The target is the bacterial HTH-type transcriptional regulator RipA.

Target sequence: MFGKSEDRADYQETPGPMAAMARDLPDGHVIPAHEHRRAQLIYGTSGAIVVTTPDGSWVVPRHRAVWVPRGVRHAMRTCGAVTLRTLYIDQDARIGLPVRCTVIAVSALLKELIEAATRVPVHYDPFGRDGKVMSLLLDELRPSAVPALHLPMPDDPDLAQICEEIVKAPHENRTLDEWAARCYLSRRTLARRFRDATGYSLGKWRQQALLLAAVQMLAEGRSVSTIAAELGYDSPSAFTAMFTRALGVPPSRYFQN

Starting minibinder: MTEEERRFAEAVAIAFKAARDPEDRTRNALLRYARHYVLHPEAADEHPDVFQNFLENALRYLEEHPEMKALVEKAYRELA

Co-folded model of the target and the binder:
């Protein structure tokens, strides 16, 4: 008989190199910031999970997972009800596991391996069927070629303040010149520092923040027309075009299986 | 778990740590489980089929890798 804990502490020191935990979480559930020695693969089969680290925020829909390397402090919040399927993995379980937070593509095979892994007991036989499931799962962990929704957060306090203000009011569209003036920087210096710190232009970063807000509203069941209006788009079609170009699917299908 | 089985698991842990090969998943699994049984000997009694499979796979690996067998035998003698 295999019963498995919903306490992450029970998955940190297991005989094999990894263990999988399943939890069903309601909308708006918060898992406070914490850290642990094992890396974590965060995946949900429904809804979305917002993962927050010192380096920024990630939105994890059902077609993606987020890798959090060993020792990285992170918090989680659900958007919509989430069927969490997560793995705790020794960072040295496979050569080349990511050393930074990254998005993992979840193929149909990997999805089924994750589901199977949640039924594997923590004391599994590494030379039997369960061991083969876990070993193949490790081999299927690959960085995604298509970037997930990510809001990198800079270390620089002035840049972090810009990012925080954008997140609080993403519909407000200050120009680069306006931000530069507030930071006592030239436009050129701000643009360079922002790109170096985040990998995005300020305009692109703001677009990511708009997309995060949109995904949260979609998970709450808000209509596309309401979302477009609240985010400052002139029409639902303008919002849909931006969303589809950025995320590869229209908003109405973002949470579809 | 007998005292002979515990000593064997400890010998495997010592030898396989000293000659670790990151690309050999069988060796790495044997090392991990040997360490587990050293730290938690009750696990062998709680899940005796898993422990028995560990012993069988360790012995098979050693027959296939004489250099590792020699290291385990050396460690086993030194634990006496």

Every structure and binding effect described here is computed, and none is measured.

In the starting design, our first baseline, loop residue Pro22 rests on the target's Ile95, while Arg25 in helix 2 hydrogen-bonds to the target's Ser135 and forms a salt bridge with its Asp139. True or false: P22Y with R25H weakens predicted binding?

True. Tyr22 still rests on Ile95, but His25 only grazes Ser135 and Asp139. Histidine, shorter and mostly neutral, probably lacks the reach and charge to replace arginine, though the two swaps are not separated.

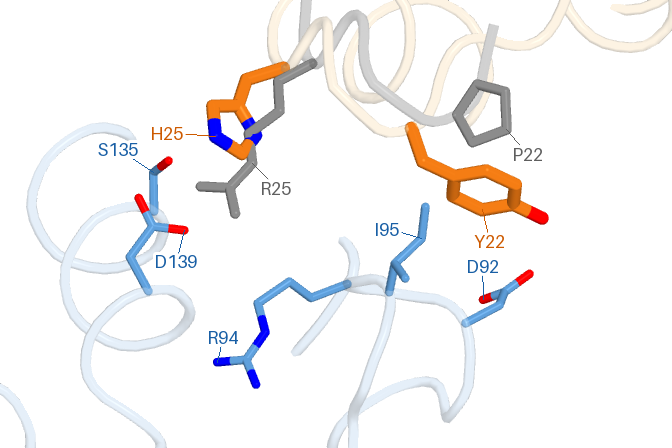
R25H and P22Y, with old side chains in gray, new ones in orange, and target residues including Ile95, Ser135 and Asp139 in blue. Each close-up shows one of several predicted models, with close polar atoms joined by dashes; the text counts only contacts that most of the models share.

The binder's Arg32 lies against the target's Pro17 and pairs with its Asp90 and Asp92. Its helix 2 neighbor Tyr33 covers the target's Pro15, Gly16 and Pro126 and hydrogen-bonds to the backbone of target Tyr124. Going by the predictions, would I regret ordering R32F with Y33S?

Probably, as modelled binding gets worse. The variant cannot be placed reliably on the target, so its contacts are unknown. Losing both a charge and a well-seated ring is a plausible cause.

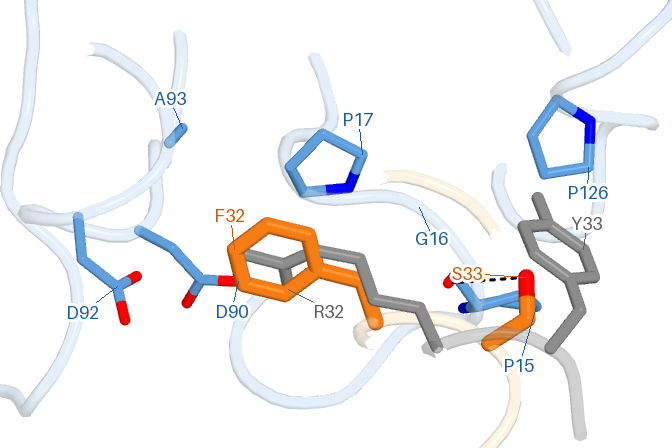
R32F and Y33S near the target's Pro15, Pro17, Asp90, Asp92 and Pro126.

Consider R20I with N53F. The binder's loop residue Arg20 just brushes the target's Asp92, and Asn53 in helix 4 hydrogen-bonds to the target's Asp125. Does the pair raise, lower or preserve predicted binding?

It lowers it. Ile20 makes no lasting contact, and Phe53 leans on Asp125 without a hydrogen bond. Although the binder's Thr26 now meets the target's Phe127, giving an aspartate a nonpolar partner likely costs more.

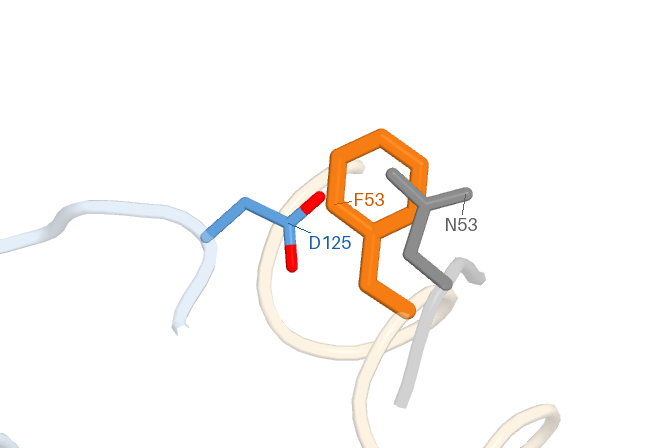
N53F beside the target's Asp125.

Ala29, in the binder's helix 2, sits against the target's Pro126 and Phe127. Quick question: does A29M improve computed binding?

Yes, it goes up, and this variant becomes the baseline. Met29 keeps both contacts and also reaches the target's Pro17. The long, flexible side chain seems to fill a hydrophobic space, outweighing the loss of binder Pro22's contact with target Ile95 and of binder Arg25's bond to the backbone of target Ser135.

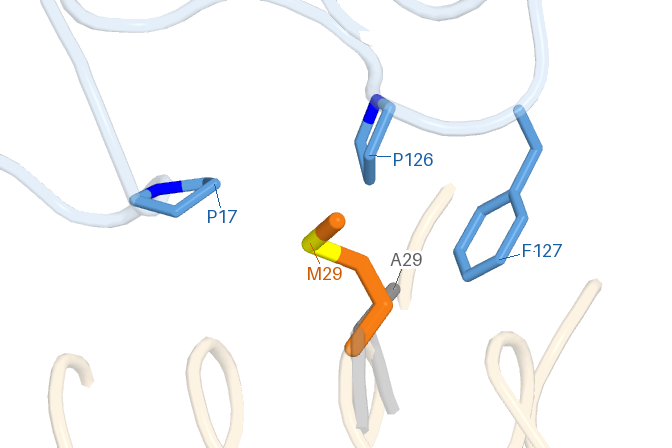
A29M among the target's Pro17, Pro126 and Phe127.

The binder's His40, in a loop, has no stable partner, and its Asn53 still bonds to the target's Asp125. True or false: H40Y with N53R is predicted to give a weaker binder?

False: predicted binding strengthens, and both swaps join the baseline. Arg53 forms a salt bridge with Asp125, Tyr40 skims the target's Glu13, and the binder's Val50 settles against the target's Tyr124. The charge pair is the likeliest contributor, consistent with phenylalanine's poorer showing here, but neither swap is tested alone.

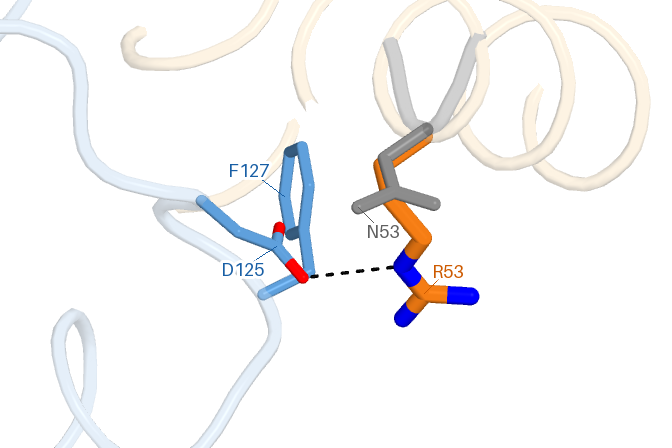
N53R with the target's Asp125 and Phe127.

The binder's Tyr33 spans the target's Pro15, Gly16 and Pro126 and bonds to its Tyr124 backbone, while Val50 in helix 4 touches the target's His123 and Tyr124. Is Y33L with V50W an order I should expect to regret?

Very likely, since predicted binding is far worse. Leu33 touches only the target's Pro126 and Phe127, and the hydrogen bond is gone. Trp50 adds target Asp125 and binder Glu23 gains target Ile95, but the binder's His36 and His47 part from the target's Thr14 and His123, respectively. The missing tyrosine, crowding by tryptophan, or both may be responsible.

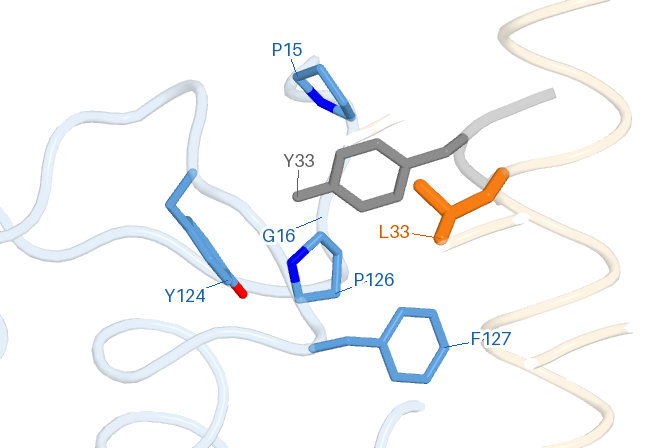
Y33L amid the target's Pro15, Gly16, Tyr124, Pro126 and Phe127.

Consider R32N with N57S. The binder's Arg32 bridges to the target's Asp90 and Asp92, and Asn57 in helix 4 lies on the target's Phe127. Does modelled binding rise, fall or hold?

It falls. Ser57 stays on Phe127, but Asn32 merely grazes the target's Pro15 and Pro17. The lost salt bridges probably matter most, even though binder Arg20 now pairs with Asp92 and the binder's Pro22 and Glu23 meet target Ile95.

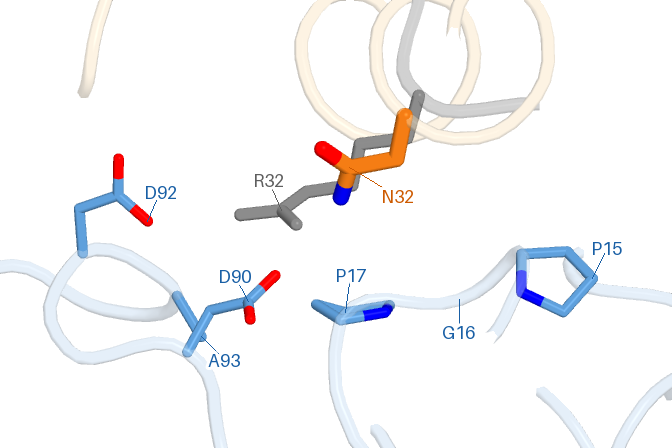
R32N near the target's Pro15, Pro17, Asp90 and Asp92.

His36, in the binder's helix 2, rests against the target's Thr14 and Pro15. Does H36A make for better predicted binding?

No, it is much worse. Ala36 retains only Pro15, and new contacts from the binder's Tyr37 and Val50 to the target's His123 and Asp125, respectively, do not compensate. This lone swap suggests that the target loop needs a larger side chain over it.

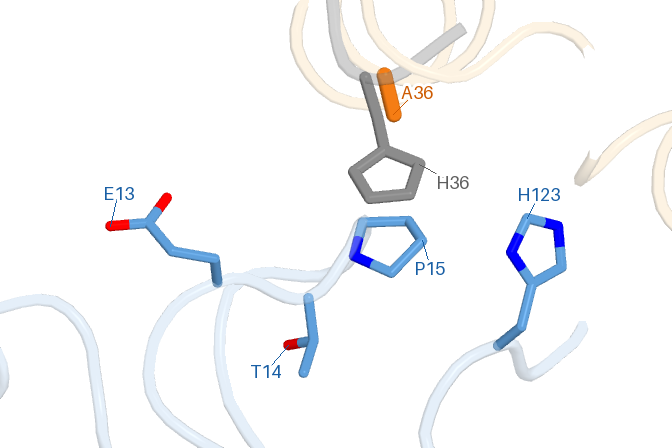
H36A beside the target's Glu13, Thr14, Pro15 and His123.

The baseline keeps His36 on the target's Thr14 and Pro15, while Leu39, a turn further along the binder helix, has no consistent contact. True or false: H36W with L39K weakens computed binding?

False: it strengthens, making this the new baseline. Trp36 stretches over the target's Glu13, Thr14 and Pro15, and Lys39 forms a salt bridge with Glu13. The binder's Tyr40 also closes on Glu13, and its Tyr37 touches and hydrogen-bonds to target His123. A broader ring and a complementary charge may both help, though their shares are unknown.

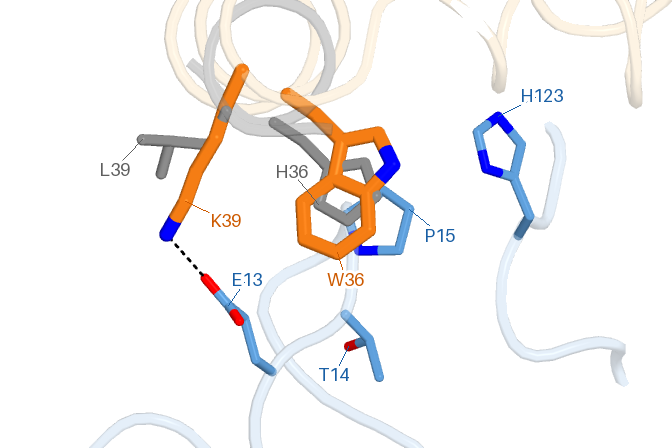
H36W and L39K with the target's Glu13, Thr14, Pro15 and His123.

The binder's Arg32 pairs with the target's Asp90 and Asp92 but also sits near its like-charged Arg38. Binder Tyr40 hydrogen-bonds to target Glu13. Would the predictions make me regret R32W with Y40K?

Probably, because expected binding declines. Trp32 contacts the target's Pro17, Asp92 and Ala93 and hydrogen-bonds to Asp90, while Lys40 finds no regular partner. The binder's Tyr37 and Val50 also let go of target His123. Any relief of repulsion apparently fails to repay these losses and the missing salt bridges.

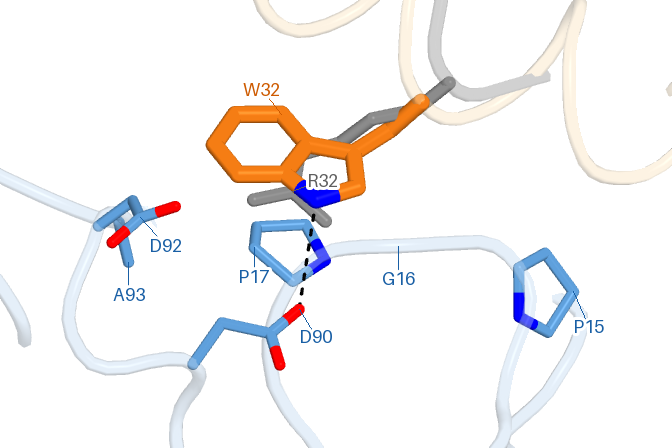
R32W near the target's Pro17, Asp90, Asp92 and Ala93.

Consider R32I with N57M, which replaces the binder's arginine at the target's Asp90 and Asp92 and its asparagine on the target's Phe127. Is predicted binding raised, lowered or preserved?

It is lowered sharply. No dependable bound arrangement emerges, so contacts cannot explain the result. A short, branched, nonpolar isoleucine is presumably a poor match for two aspartates.

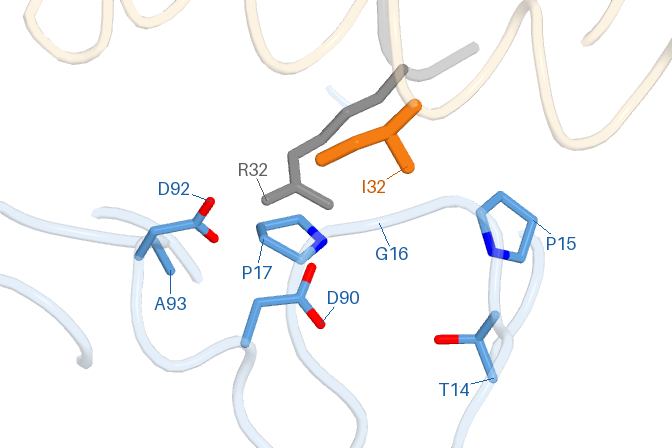
R32I with the target's Pro15, Pro17, Asp90 and Asp92.

Another quick one: does R32K with Y33G improve modelled binding? The binder's Arg32 holds the target's Asp90 and Asp92, and its Tyr33 covers the target's Pro15, Gly16 and Pro126.

No, modelled binding is far worse, and the binder's placement is again uncertain. Lysine keeps the charge, but glycine removes the ring and tends to destabilize helices, so this variant cannot show whether lysine alone would serve.

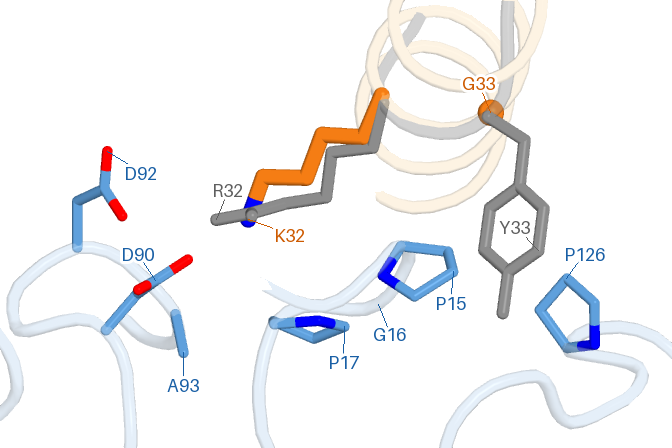
R32K and Y33G laid onto the baseline's pose, near the target's Pro15, Asp90, Asp92 and Pro126.

The binder's Val50 nestles against the target's His123, Tyr124 and Asp125. True or false: V50A reduces predicted affinity?

True, and by a wide margin. Ala50 keeps only a faint contact with His123. With nothing else swapped, valine's two methyl groups appear to supply important packing against this loop.

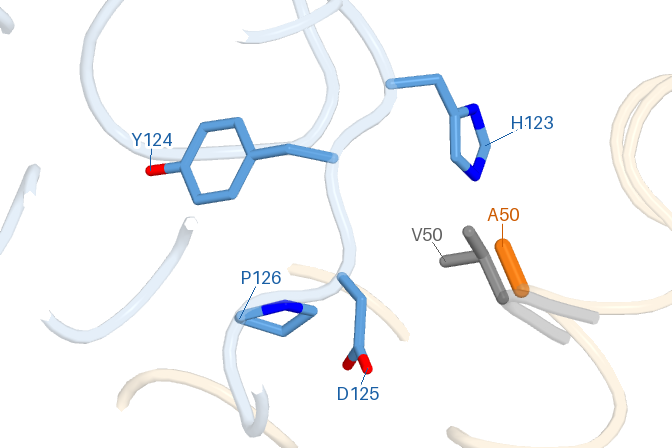
V50A beside the target's His123, Tyr124, Asp125 and Pro126.

The binder's Arg25 engages the target's Ser135 and Asp139, and its Asn57 touches the target's Phe127. Would I be sorry to order R25N with N57D?

Very likely, as computed binding drops steeply. Asn25 loses hold of the target, and Asp57, still on Phe127, brings a negative charge near target Asp125. Binder Thr26 gains Phe127, but the binder's Tyr37 and Val50 leave target His123. A lost salt bridge and a new repulsion probably compound each other.

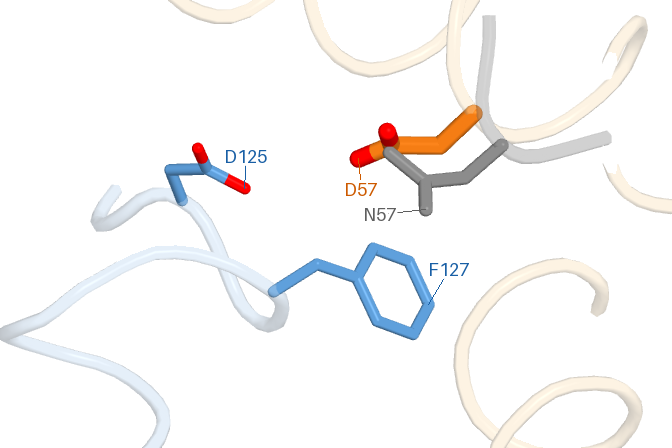
N57D next to the target's Asp125 and Phe127.

Consider R32Q with Y33W, at the binder residues that pair with the target's Asp90 and Asp92 and bond to its Tyr124 backbone. Does expected binding go up, go down or stay put?

It goes far down. Gln32 hydrogen-bonds to the target's Gly16 backbone and Asp90 but has no charge. Trp33 keeps target Pro15 and Pro126 without the backbone bond. Binder Arg20 picks up Asp92, yet the binder's Tyr37, Tyr40 and Val50 each lose an interaction. Polarity and aromatic bulk alone seem unable to reproduce the original fit.

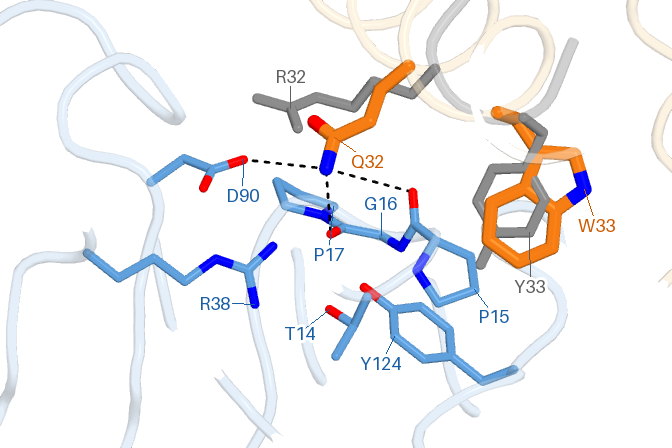
R32Q and Y33W among the target's Pro15, Gly16, Arg38, Asp90 and Tyr124.

Tyr37 in the binder's helix 2 touches and hydrogen-bonds to the target's His123, while Phe54 in helix 4 hardly reaches the target's Phe127. Does Y37E with F54G help predicted binding?

No, it gets worse. Neither new residue stays in contact with the target. Losing the hold on His123 may explain this, though glycine could also loosen the binder's own fold.

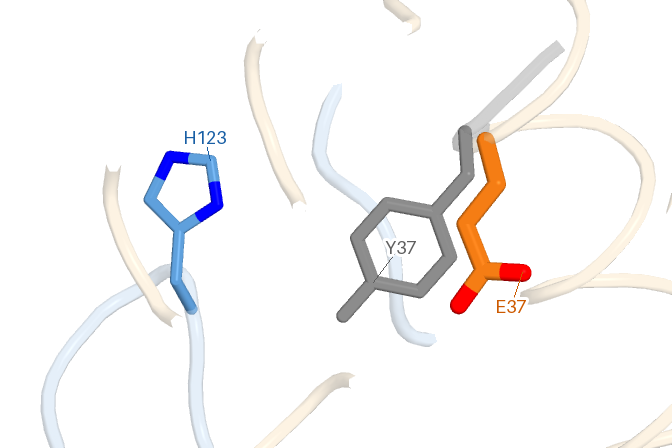
Y37E beside the target's His123.

The best design carries A29M, H36W, L39K, H40Y and N53R, and is predicted to bind far better than the start.

Final sequence: MTEEERRFAEAVAIAFKAARDPEDRTRNMLLRYARWYVKYPEAADEHPDVFQRFLENALRYLEEHPEMKALVEKAYRELA

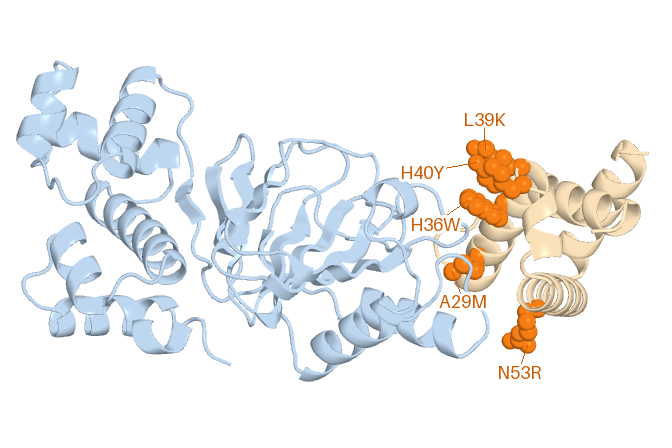
The final complex, with the target in pale blue, the binder in pale orange and side chains that differ from the start as orange spheres.

The predictions favor a binder whose helices 2 and 4 fit closely against the target's loops. At the center they favor a long hydrophobic side chain like Met29 against the target's Pro17, Pro126 and Phe127, and Tyr33 with its bond to the target's Tyr124 backbone. Binder position 36 suits a large ring over the target's Glu13 to Pro15, position 50 suits valine against the target's His123 to Asp125, and position 37 suits tyrosine on that same histidine.

Around this center, they favor positive binder residues facing target acids: Arg25 with Asp139, Arg32 with Asp90 and Asp92, Lys39 with Glu13 (supported by binder Tyr40), and Arg53 with Asp125. They disfavor shrinking binder positions 36 or 50 to alanine, replacing its Arg25, Arg32 or Tyr33, and placing an acid near the target's Asp125. Only positions 29, 36 and 50 are probed by single swaps, so the other preferences are inferred from paired swaps and modelled contacts.